Mutations in a nanobody designed against Arabidopsis OGG1

The target was the N-glycosylase/DNA lyase OGG1 from Arabidopsis thaliana.

Target sequence: MKRPRPTSQPSISSTVKPPLSPPVTPILKQKLHRTGTPKWFPLKLTHTELTLPLTFPTGQTFRWKKTGAIQYSGTIGPHLVSLRQRPGDDAVSYCVHCSTSPKSAELALLDFLNAEISLAELWSDFSKKDPRFGELARHLRGARVLRQDPLECLIQFLCSSNNNIARITKMVDFVSSLGLHLGDIDGFEFHQFPSLDRLSRVSEEEFRKAGFGYRAKYITGTVNALQAKPGGGNEWLLSLRKVELQEAVAALCTLPGVGPKVAACIALFSLDQHSAIPVDTHVWQIATNYLLPDLAGAKLTPKLHGRVAEAFVSKYGEYAGWAQTLLFIAELPAQKTLLQSFSQPINKLDESAEVNETSCDTLKP

Starting nanobody (VHH), numbered sequentially along the chain: QVQLVESGGGLVQPGGSLRLSCAASGFTFSSYEMTWVRQAPGKGPEWIANITTAGTTMEDDSTEGRFTISRDNAKNTLYLQMTSLKPEDTALYYCARQHHSEFGQFEWFDVRGPGTQVTVSS

Predicted structure:
């Protein structure tokens, strides 16, 4: 199917749009405190509850950067933070480079990490339901599902449509640059994610000139739709945390550029919908390996998409999205090599699917 | 009938240049975003560059500014100009037509060519 060529574009944005410049008065809404020599504090998460390389570079977010051998950095609202895991330390450590206050940064970080959800308890439950999960998970502890801001998550995954992770990352970097600059770490610029109001001041043409292609229309259209929501678009998105999964997916699919796969990503990574399953070719291979072996070798169709999601939920319950996430990580090339070195006796016939699906962006719609 | 056929690969010395071409047929070329991808032996596919229907480009940082994607809609041809080639650039290079669906597909592209081999001998 050919993408329609835009022959004319309706102007949905306001008639006066500022250029892509940062806000002139960054202290209007918040007081920010910056530090040049950050102090490190322990976080109340052991490495079995949080392992940074199993959480951040796995395609659920594109806004966190590896800023050292054992360090990742990113922003949460107005807070710029780094996390690190030293060998031999029991707890993950964090530091705050920029924040409204150190206490609010810590609270925001714990919320972002879903810190009140015990990974140990989930893994125990999954292992009872599937002993093969237990064998696999023994070596891949600390793979968390993040609790991202819904607007931030939504815009990131609009960039993901028909796209690869490297290009998605460059697009998300552009969007991030529209927000307030919070600092630089290891050569990376970090910005507070732009507000809905700031996004509304960027025209479709500006996004197209930045290389977004047809996704420019989806971003501007979605921003417009959110601004029309009663009580504002951010509150509307947040309200979806309190409804059933199918209602949340249906609501998200009313937004331009959001289909069922993208909606499931947003639901899982930002809306507390822990049973959401973003189904793609990679997840299909995992499903036929673990849940639907009678369908091995068959091609994924839209009808089978629903069966895959149902199979995960039937097997793993209300946190099936967390189980699926670990199983996906286990099939990544780096992790698969590590697993083979530990579990040579756990011999699964090697499928070429992981080699053919090395792009993590296929998990992200 | 939709086809993409790459050409212009071959053996080149380090520091040399090559221009890859991708001839498109069976569809309205000007209506699609186009992409170059490479795959070295034993490695996964690596995105190189994308060009939109309006001609705006985006290149992966790993190319270090050495590669330029362009298109000629009148000739239904996509190009990749490569300069300052290194042994690490040795790979099969192929072009791909990106999906235009309003929501994501299982693959980010729907058609690819068979590729053209680039070998940079040290």
């Amino acid at each position: 199917m050919k993408r329609p060529r835009p022959t004319s574009q309706p102007s949905i944005s306001s008639t006066v749009k500022p250029p892509l410049s940062p806000p002139v008065t960054p202290i209007l809404k918040q007081k920010l405190h910056r530090t040049g020599t950050p102090k490190w504090f322990p976080l109340k998460l052991t490495h079995t509850e949080l392992t940074l390389p199993l959480t951040f570079p796995t395609g659920q977010t594109f806004r966190w950067k590896k800023t050292g051998a054992i360090q990742y950095s990113g922003t949460i609202g107005p807070h710029l933070v780094s996390l690190r895991q030293r060998p031999g330390d029991d707890a993950v450590s964090y530091c705050v480079h920029c924040s409204t206050s150190p206490k609010s940064a810590e609270l925001a970080l714990l919320d972002f990490l879903n810190a009140e959800i015990s990974l140990a308890e989930l893994w125990s439950d999954f292992s009872k339901k599937d002993p093969r999960f237990g064998e696999l998970a023994r070596h891949l502890r600390g793979a968390r599902v993040l609790r991202q801001d819904p607007l931030e998550c939504l815009i990131q995954f609009l960039c993901s449509s028909n796209n690869n992770i490297a290009r998605i990352t460059k697009m998300v970097d552009f969007v991030s640059s529209l927000g307030l600059h919070l600092g630089d770490i290891d050569g990376f610029e970090f910005h507070q994610f732009p507000s809905l109001d700031r996004l509304s001041r960027v025209s479709e043409e500006e996004f197209r000139k930045a290389g977004f292609g047809y996704r420019a229309k989806y971003i501007t259209g979605t921003v417009n739709a959110l601004q029309a929501k009663p009580g504002g678009g951010n509150e509307w998105l947040l309200s979806l945390r309190k409804v059933e999964l199918q209602e949340a997916v249906a609501a998200l699919c009313t937004l331009p550029g959001v289909g069922p796969k993208v909606a499931a990503c947003i639901a899982l990574f930002s809306l507390d919908q822990h049973s959401a399953i973003p189904v793609d070719t990679h997840v299909w291979q995992i499903a036929t390996n673990y849940l639907l072996p009678d369908l091995a070798g068959a091609k994924l169709t839209p009808k089978l998409h629903g069966r895959v999601a149902e199979a995960f939920v039937s097997k793993y319950g209300e946190y099936a999205g967390w189980a699926q996430t670990l199983l996906f990580i286990a099939e990544l090339p780096a992790q698969k090599t590590l697993l083979q070195s530990f579990s040579q006796p756990i011999n699964k016939l090697d499928e070429s699917a992981e080699v053919n699906e090395t792009s993590c962006d296929t998990l992200k719609p | 009938q939709v086809q993409l056929v790459e050409s212009g690969g071959g053996l080149v010395q380090p520091g040399g240049s090559l221009r890859l071409s991708c001839a498109a047929s069976g569809f309205t070329f000007s209506s699609y975003e186009m992409t170059w991808v490479r795959q070295a032996p034993g490695k996964g596919p690596e995105w190189i560059a994308n060009i939109t229907t309006a001609g705006t480009t985006m290149e992966d940082d790993s190319t270090e500014g050495r590669f330029t994607i362009s298109r000629d809609n009148a000739k239904n041809t996509l190009y990749l100009q490569m300069t300052s080639l290194k042994p690490e650039d040795t790979a099969l290079y192929y072009c791909a037509r990106q999906h235009h669906s309003e929501f994501g597909q299982f693959e980010w592209f729907d058609v690819r060519g068979p590729g053209t081999q680039v070998t940079v001998s040290s």

All structures and binding effects were computed, not measured, and may be mistaken.

The N50T variant, altered in CDR2, looked like a far better predicted binder than the starting design and became the running best. Binder N50 had lain against target R167 and hydrogen-bonded to it, whereas T50 kept only the packing. The pose shifted, and binder Q105 and F106 lost some contacts. The lost bond was evidently dispensable, and a compact, branched side chain may have fitted better beside the arginine.

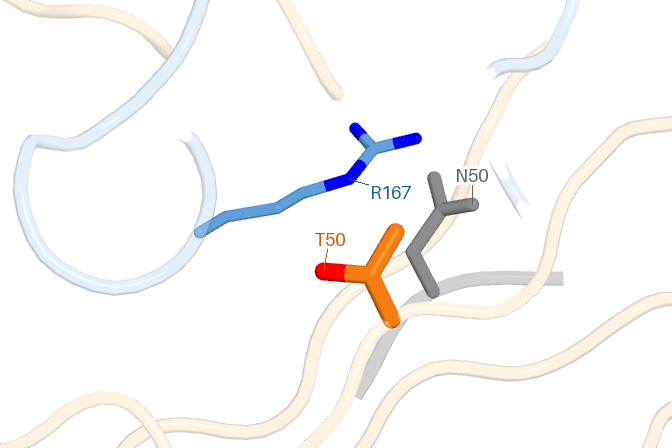
N50T beside target R167, with the old side chain in gray, the new one in orange and the target in blue. Here and below, any dashes link polar atoms that lie close in one sampled model; some don't hold up in repeat predictions, and the text doesn't count them.

For F109L, in CDR3, predicted affinity went sharply down, and the mutation was discarded. Binder F109 had made no steady contact with OGG1, yet the leucine variant could not be placed reliably on the target. The contacts did not explain this, although the aromatic ring may have supported the shape of the loop.

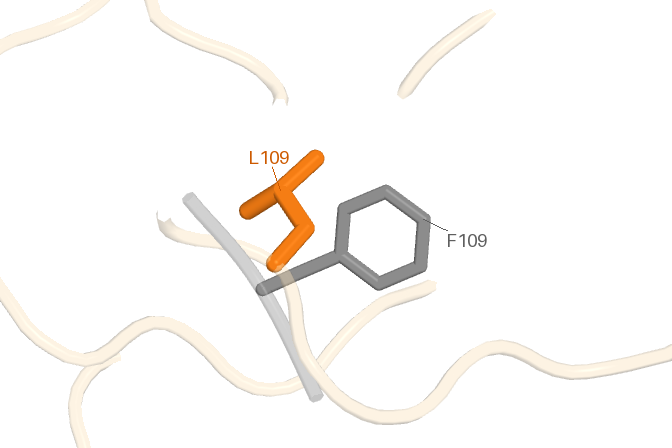
F109L, with the old binder laid onto the new pose and no target residue near enough to draw.

Together, the CDR3 mutations H100M and W108H seemed to hurt predicted binding and were not kept. Binder H100 had rested on target Y214, while M100 only grazed Y214 and N162. Binder W108 had packed against target N163, N164 and C360, whereas H108 hydrogen-bonded to T281 and touched T358. The shifted pose added framework contacts near the target's C-terminus but separated binder F106 from T281. Neither mutation could be blamed individually.

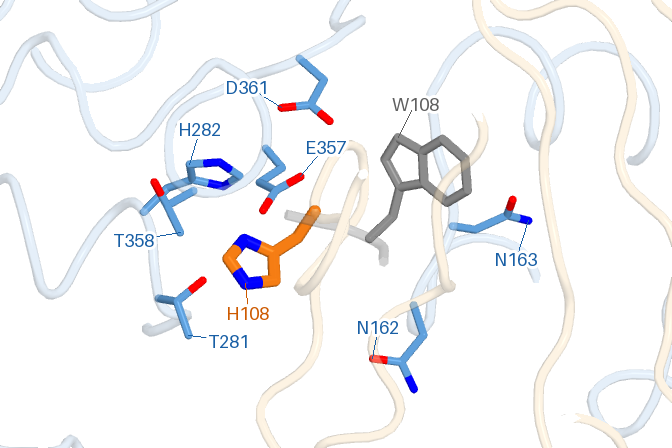
W108H among target N162, N163, T281, H282, E357, T358 and D361.

The candidate combining E33D in CDR1 with H99N in CDR3 was modelled as a far worse binder than the running best and was dropped. Binder E33 had formed salt bridges with target R167 and R215, and H99 had leaned on target N162. The double mutant had no dependable pose. Aspartate keeps the charge but is one methylene shorter, so it may have failed to reach both arginines, although H99N could also have contributed.

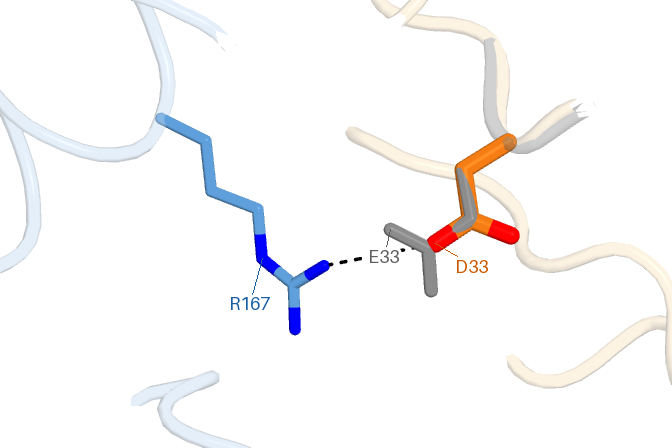
E33D near target R167, with the old binder laid onto the new pose.

T50E sent predicted affinity steeply down, so threonine was retained. Binder T50 had sat against target R167, but with glutamate the complex had no well-defined arrangement. An acid beside an arginine might seem attractive, yet R167 was already paired with binder E33. A longer side chain with another negative charge may have crowded that pair.

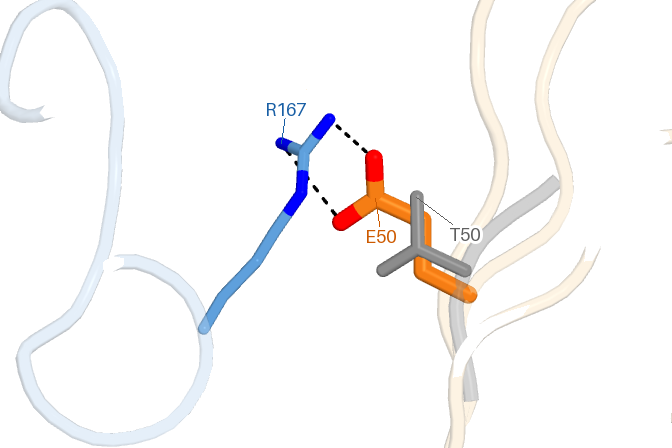
T50E shown with target R167.

The pairing of H100V and S101A in CDR3 probably hurt modelled binding and was set aside. Binder V100 lost the histidine's contact with target Y214 and only brushed N162. A101 preserved the hydrogen bond to target N162, which ran through the binder's backbone and needed no serine hydroxyl. The pose moved, adding contacts with target T362 and K364, and the effects of the two mutations could not be separated.

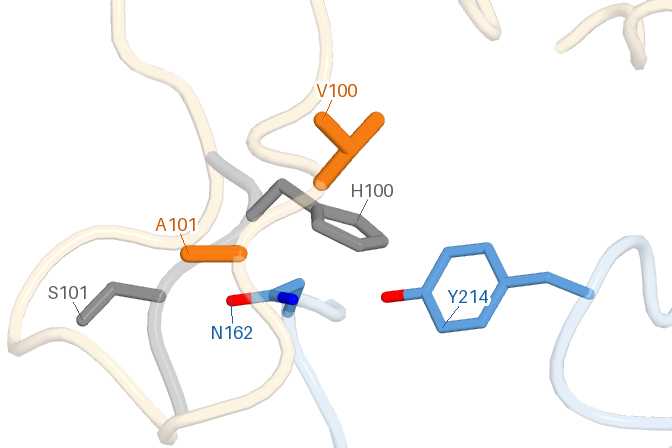
H100V and S101A with target N162 and Y214.

The variant carrying H100Q and W108P looked like a better predicted binder and became the running best. Binder Q100 gave up target Y214 and scarcely reached N162. In a shifted pose, P108 kept the tryptophan's contact with target N163 and met E357 and T358 in place of N164 and C360. Proline restricts the backbone and may have steadied CDR3, but neither mutation was tested alone. Because the Y214 contact disappeared here too, its loss was unlikely to be the whole reason for the earlier results at position 100.

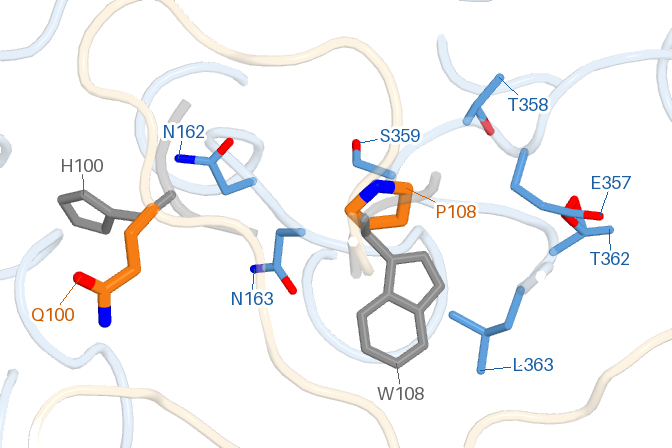
W108P and H100Q with target N162, N163, E357, T358, S359, T362 and L363.

With T56D, in CDR2, computed affinity went up, and the mutation was carried forward. Binder T56 had hydrogen-bonded to the backbone of target R208. D56 instead lay against R208 and K209, while binder T52 gained a contact with target G213. A negative charge plausibly suited this basic patch, although no salt bridge was modelled.

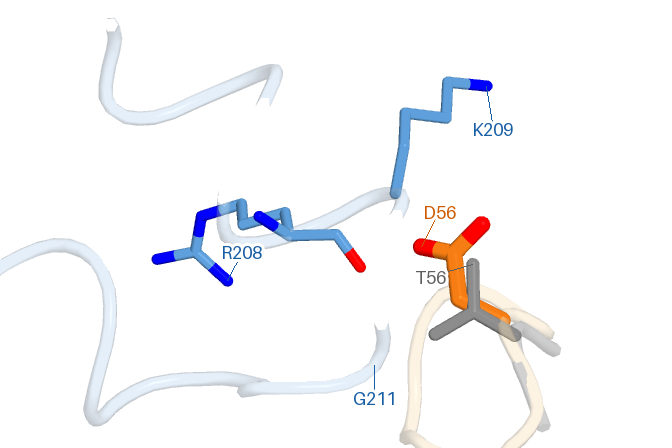
T56D beside target R208, K209 and G211.

T52Y, also in CDR2, appeared to hurt predicted binding severely and was rejected. Binder T52 had fitted against target G211 and G213, whereas Y52 lay on R167 in a different pose. Glycines let a partner approach the backbone closely, and the bulky ring probably could not be accommodated in the space that threonine had filled.

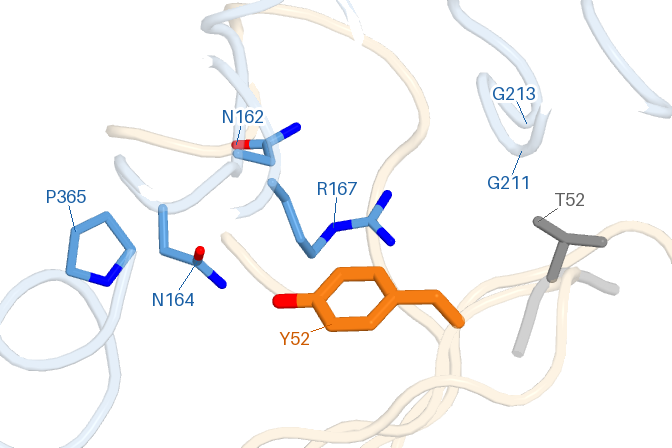
T52Y with target N162, N164, R167, G211, G213 and P365.

The H99G variant, changed in CDR3, was predicted to bind neither better nor worse than the running best, which stayed in place. Glycine kept only a trace of the histidine's packing against target N162. Among other changes, binder F103 reached target L300, while binder F106 and P108 lost target D280 and N164, respectively. The histidine ring therefore seemed to offer little net benefit.

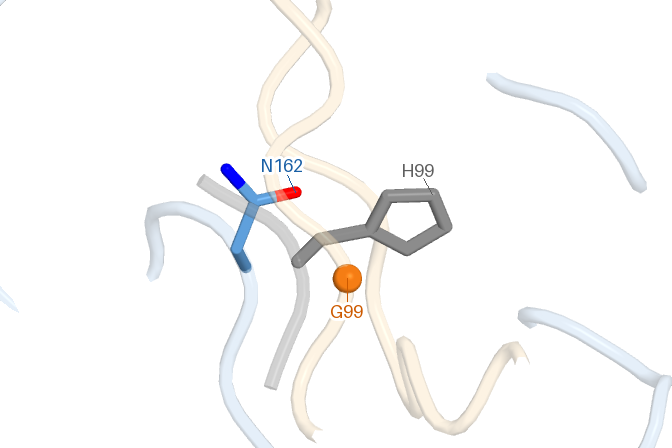
H99G next to target N162.

Expected affinity was flat for H99Q, which was not adopted. Binder Q99 made only glancing contact with target N162 and I346. As the pose shifted, binder F103 settled against target L300 and T301 and binder P45 met S343, while F106 left D280. These gains and losses may have roughly cancelled.

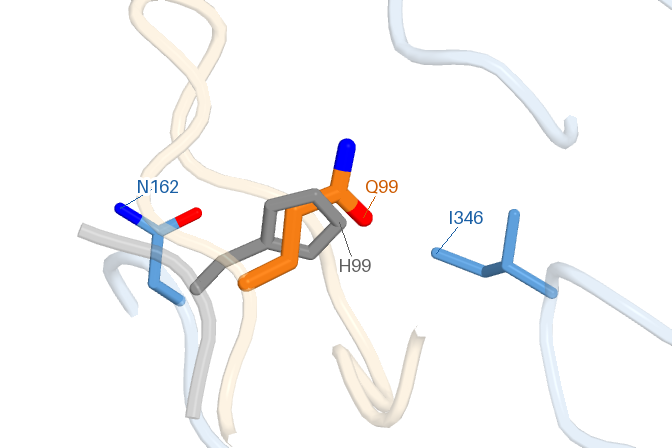
H99Q with target N162 and I346.

H99S seemed to help predicted binding slightly, and this candidate became the running best. Binder S99 hydrogen-bonded to target N162, where histidine had only packed. The pose shifted, bringing binder F103 onto target L300, T301 and H305 and taking F106 off D280. Glycine and glutamine had produced similar rearrangements without benefit, so the bond from the short serine side chain, or the added H305 contact, may have supplied the small gain.

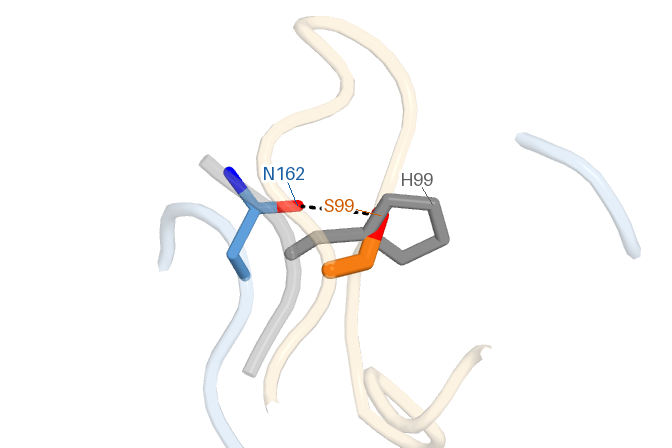
H99S beside target N162.

The F106T variant, altered in CDR3, looked about equal to the running best in predicted binding and was not carried forward. Binder F106 had nestled among target G59, F62, I165, I168 and F328, with a backbone-to-backbone hydrogen bond to N163. In a shifted pose, T106 instead hydrogen-bonded to target D280 and the backbone of H282. Binder S99 lost its bond to N162, and F103 left L300 and H305. The new polar contacts may have compensated for leaving the hydrophobic pocket.

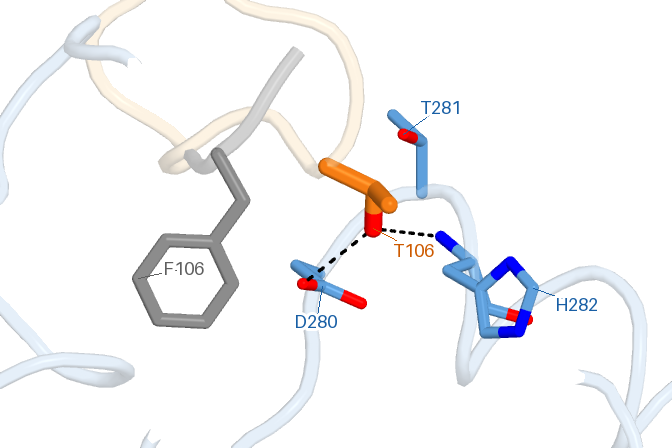
F106T with target D280, T281 and H282, the old binder laid onto the new pose.

For T57W, in CDR2, computed affinity stayed level, and threonine was kept. Both side chains only skirted target A210 and G211, suggesting that the large indole found no surface to cover. New contacts appeared elsewhere, including a salt bridge from binder E59 to target R5, but brought no evident advantage.

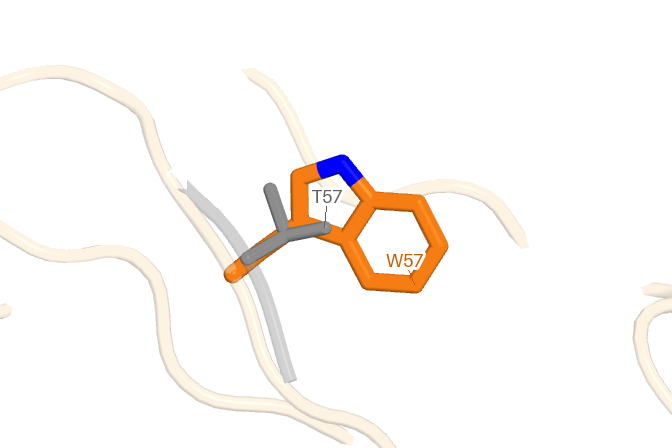
T57W, with no target residue close enough to be drawn.

The best design overall carried N50T, T56D, H99S, H100Q and W108P. It was predicted to bind far better than the starting nanobody, and its interface was modelled with confidence.

Final sequence: QVQLVESGGGLVQPGGSLRLSCAASGFTFSSYEMTWVRQAPGKGPEWIATITTAGDTMEDDSTEGRFTISRDNAKNTLYLQMTSLKPEDTALYYCARQSQSEFGQFEPFDVRGPGTQVTVSS

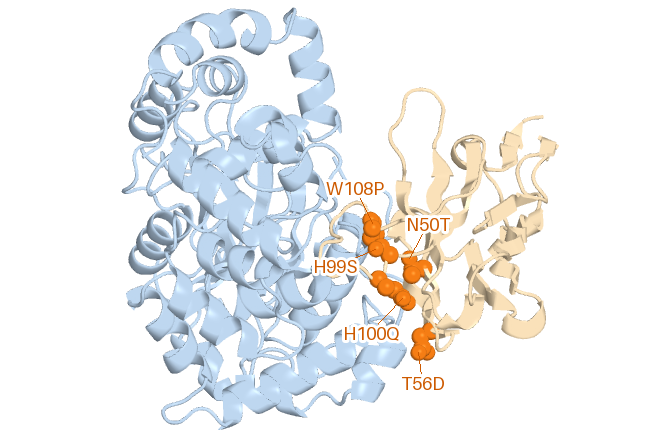
The whole final complex, with OGG1 in pale blue, the nanobody in pale orange and the side chains that differ from the start as orange spheres.

Taken together, the predictions favored acidic binder residues facing the basic surface of OGG1: E33 bridging target R167 and R215, D56 beside R208 and K209, and D61 paired with K170. Binder W47 and M58 supplied packing around target K170, although they, like D61, were never varied. Small, uncharged threonines were preferred at binder position 50, against target R167, and at position 52, against G211 and G213.

In CDR3, the predictions favored hydrogen bonds to target N162 from binder Q98, S99 and the backbone of S101, with serine only slightly preferred at position 99. Q100 and P108 were supported only as a pair. Binder F103 covered target L300, T301, P302 and H305, and F106 occupied a hydrophobic pocket, though threonine scored about as well through polar contacts. Extra bulk at binder position 57 added nothing. The predictions argued most strongly against glutamate at position 50, a large ring at position 52, leucine in place of F109 and the combination of E33D with H99N.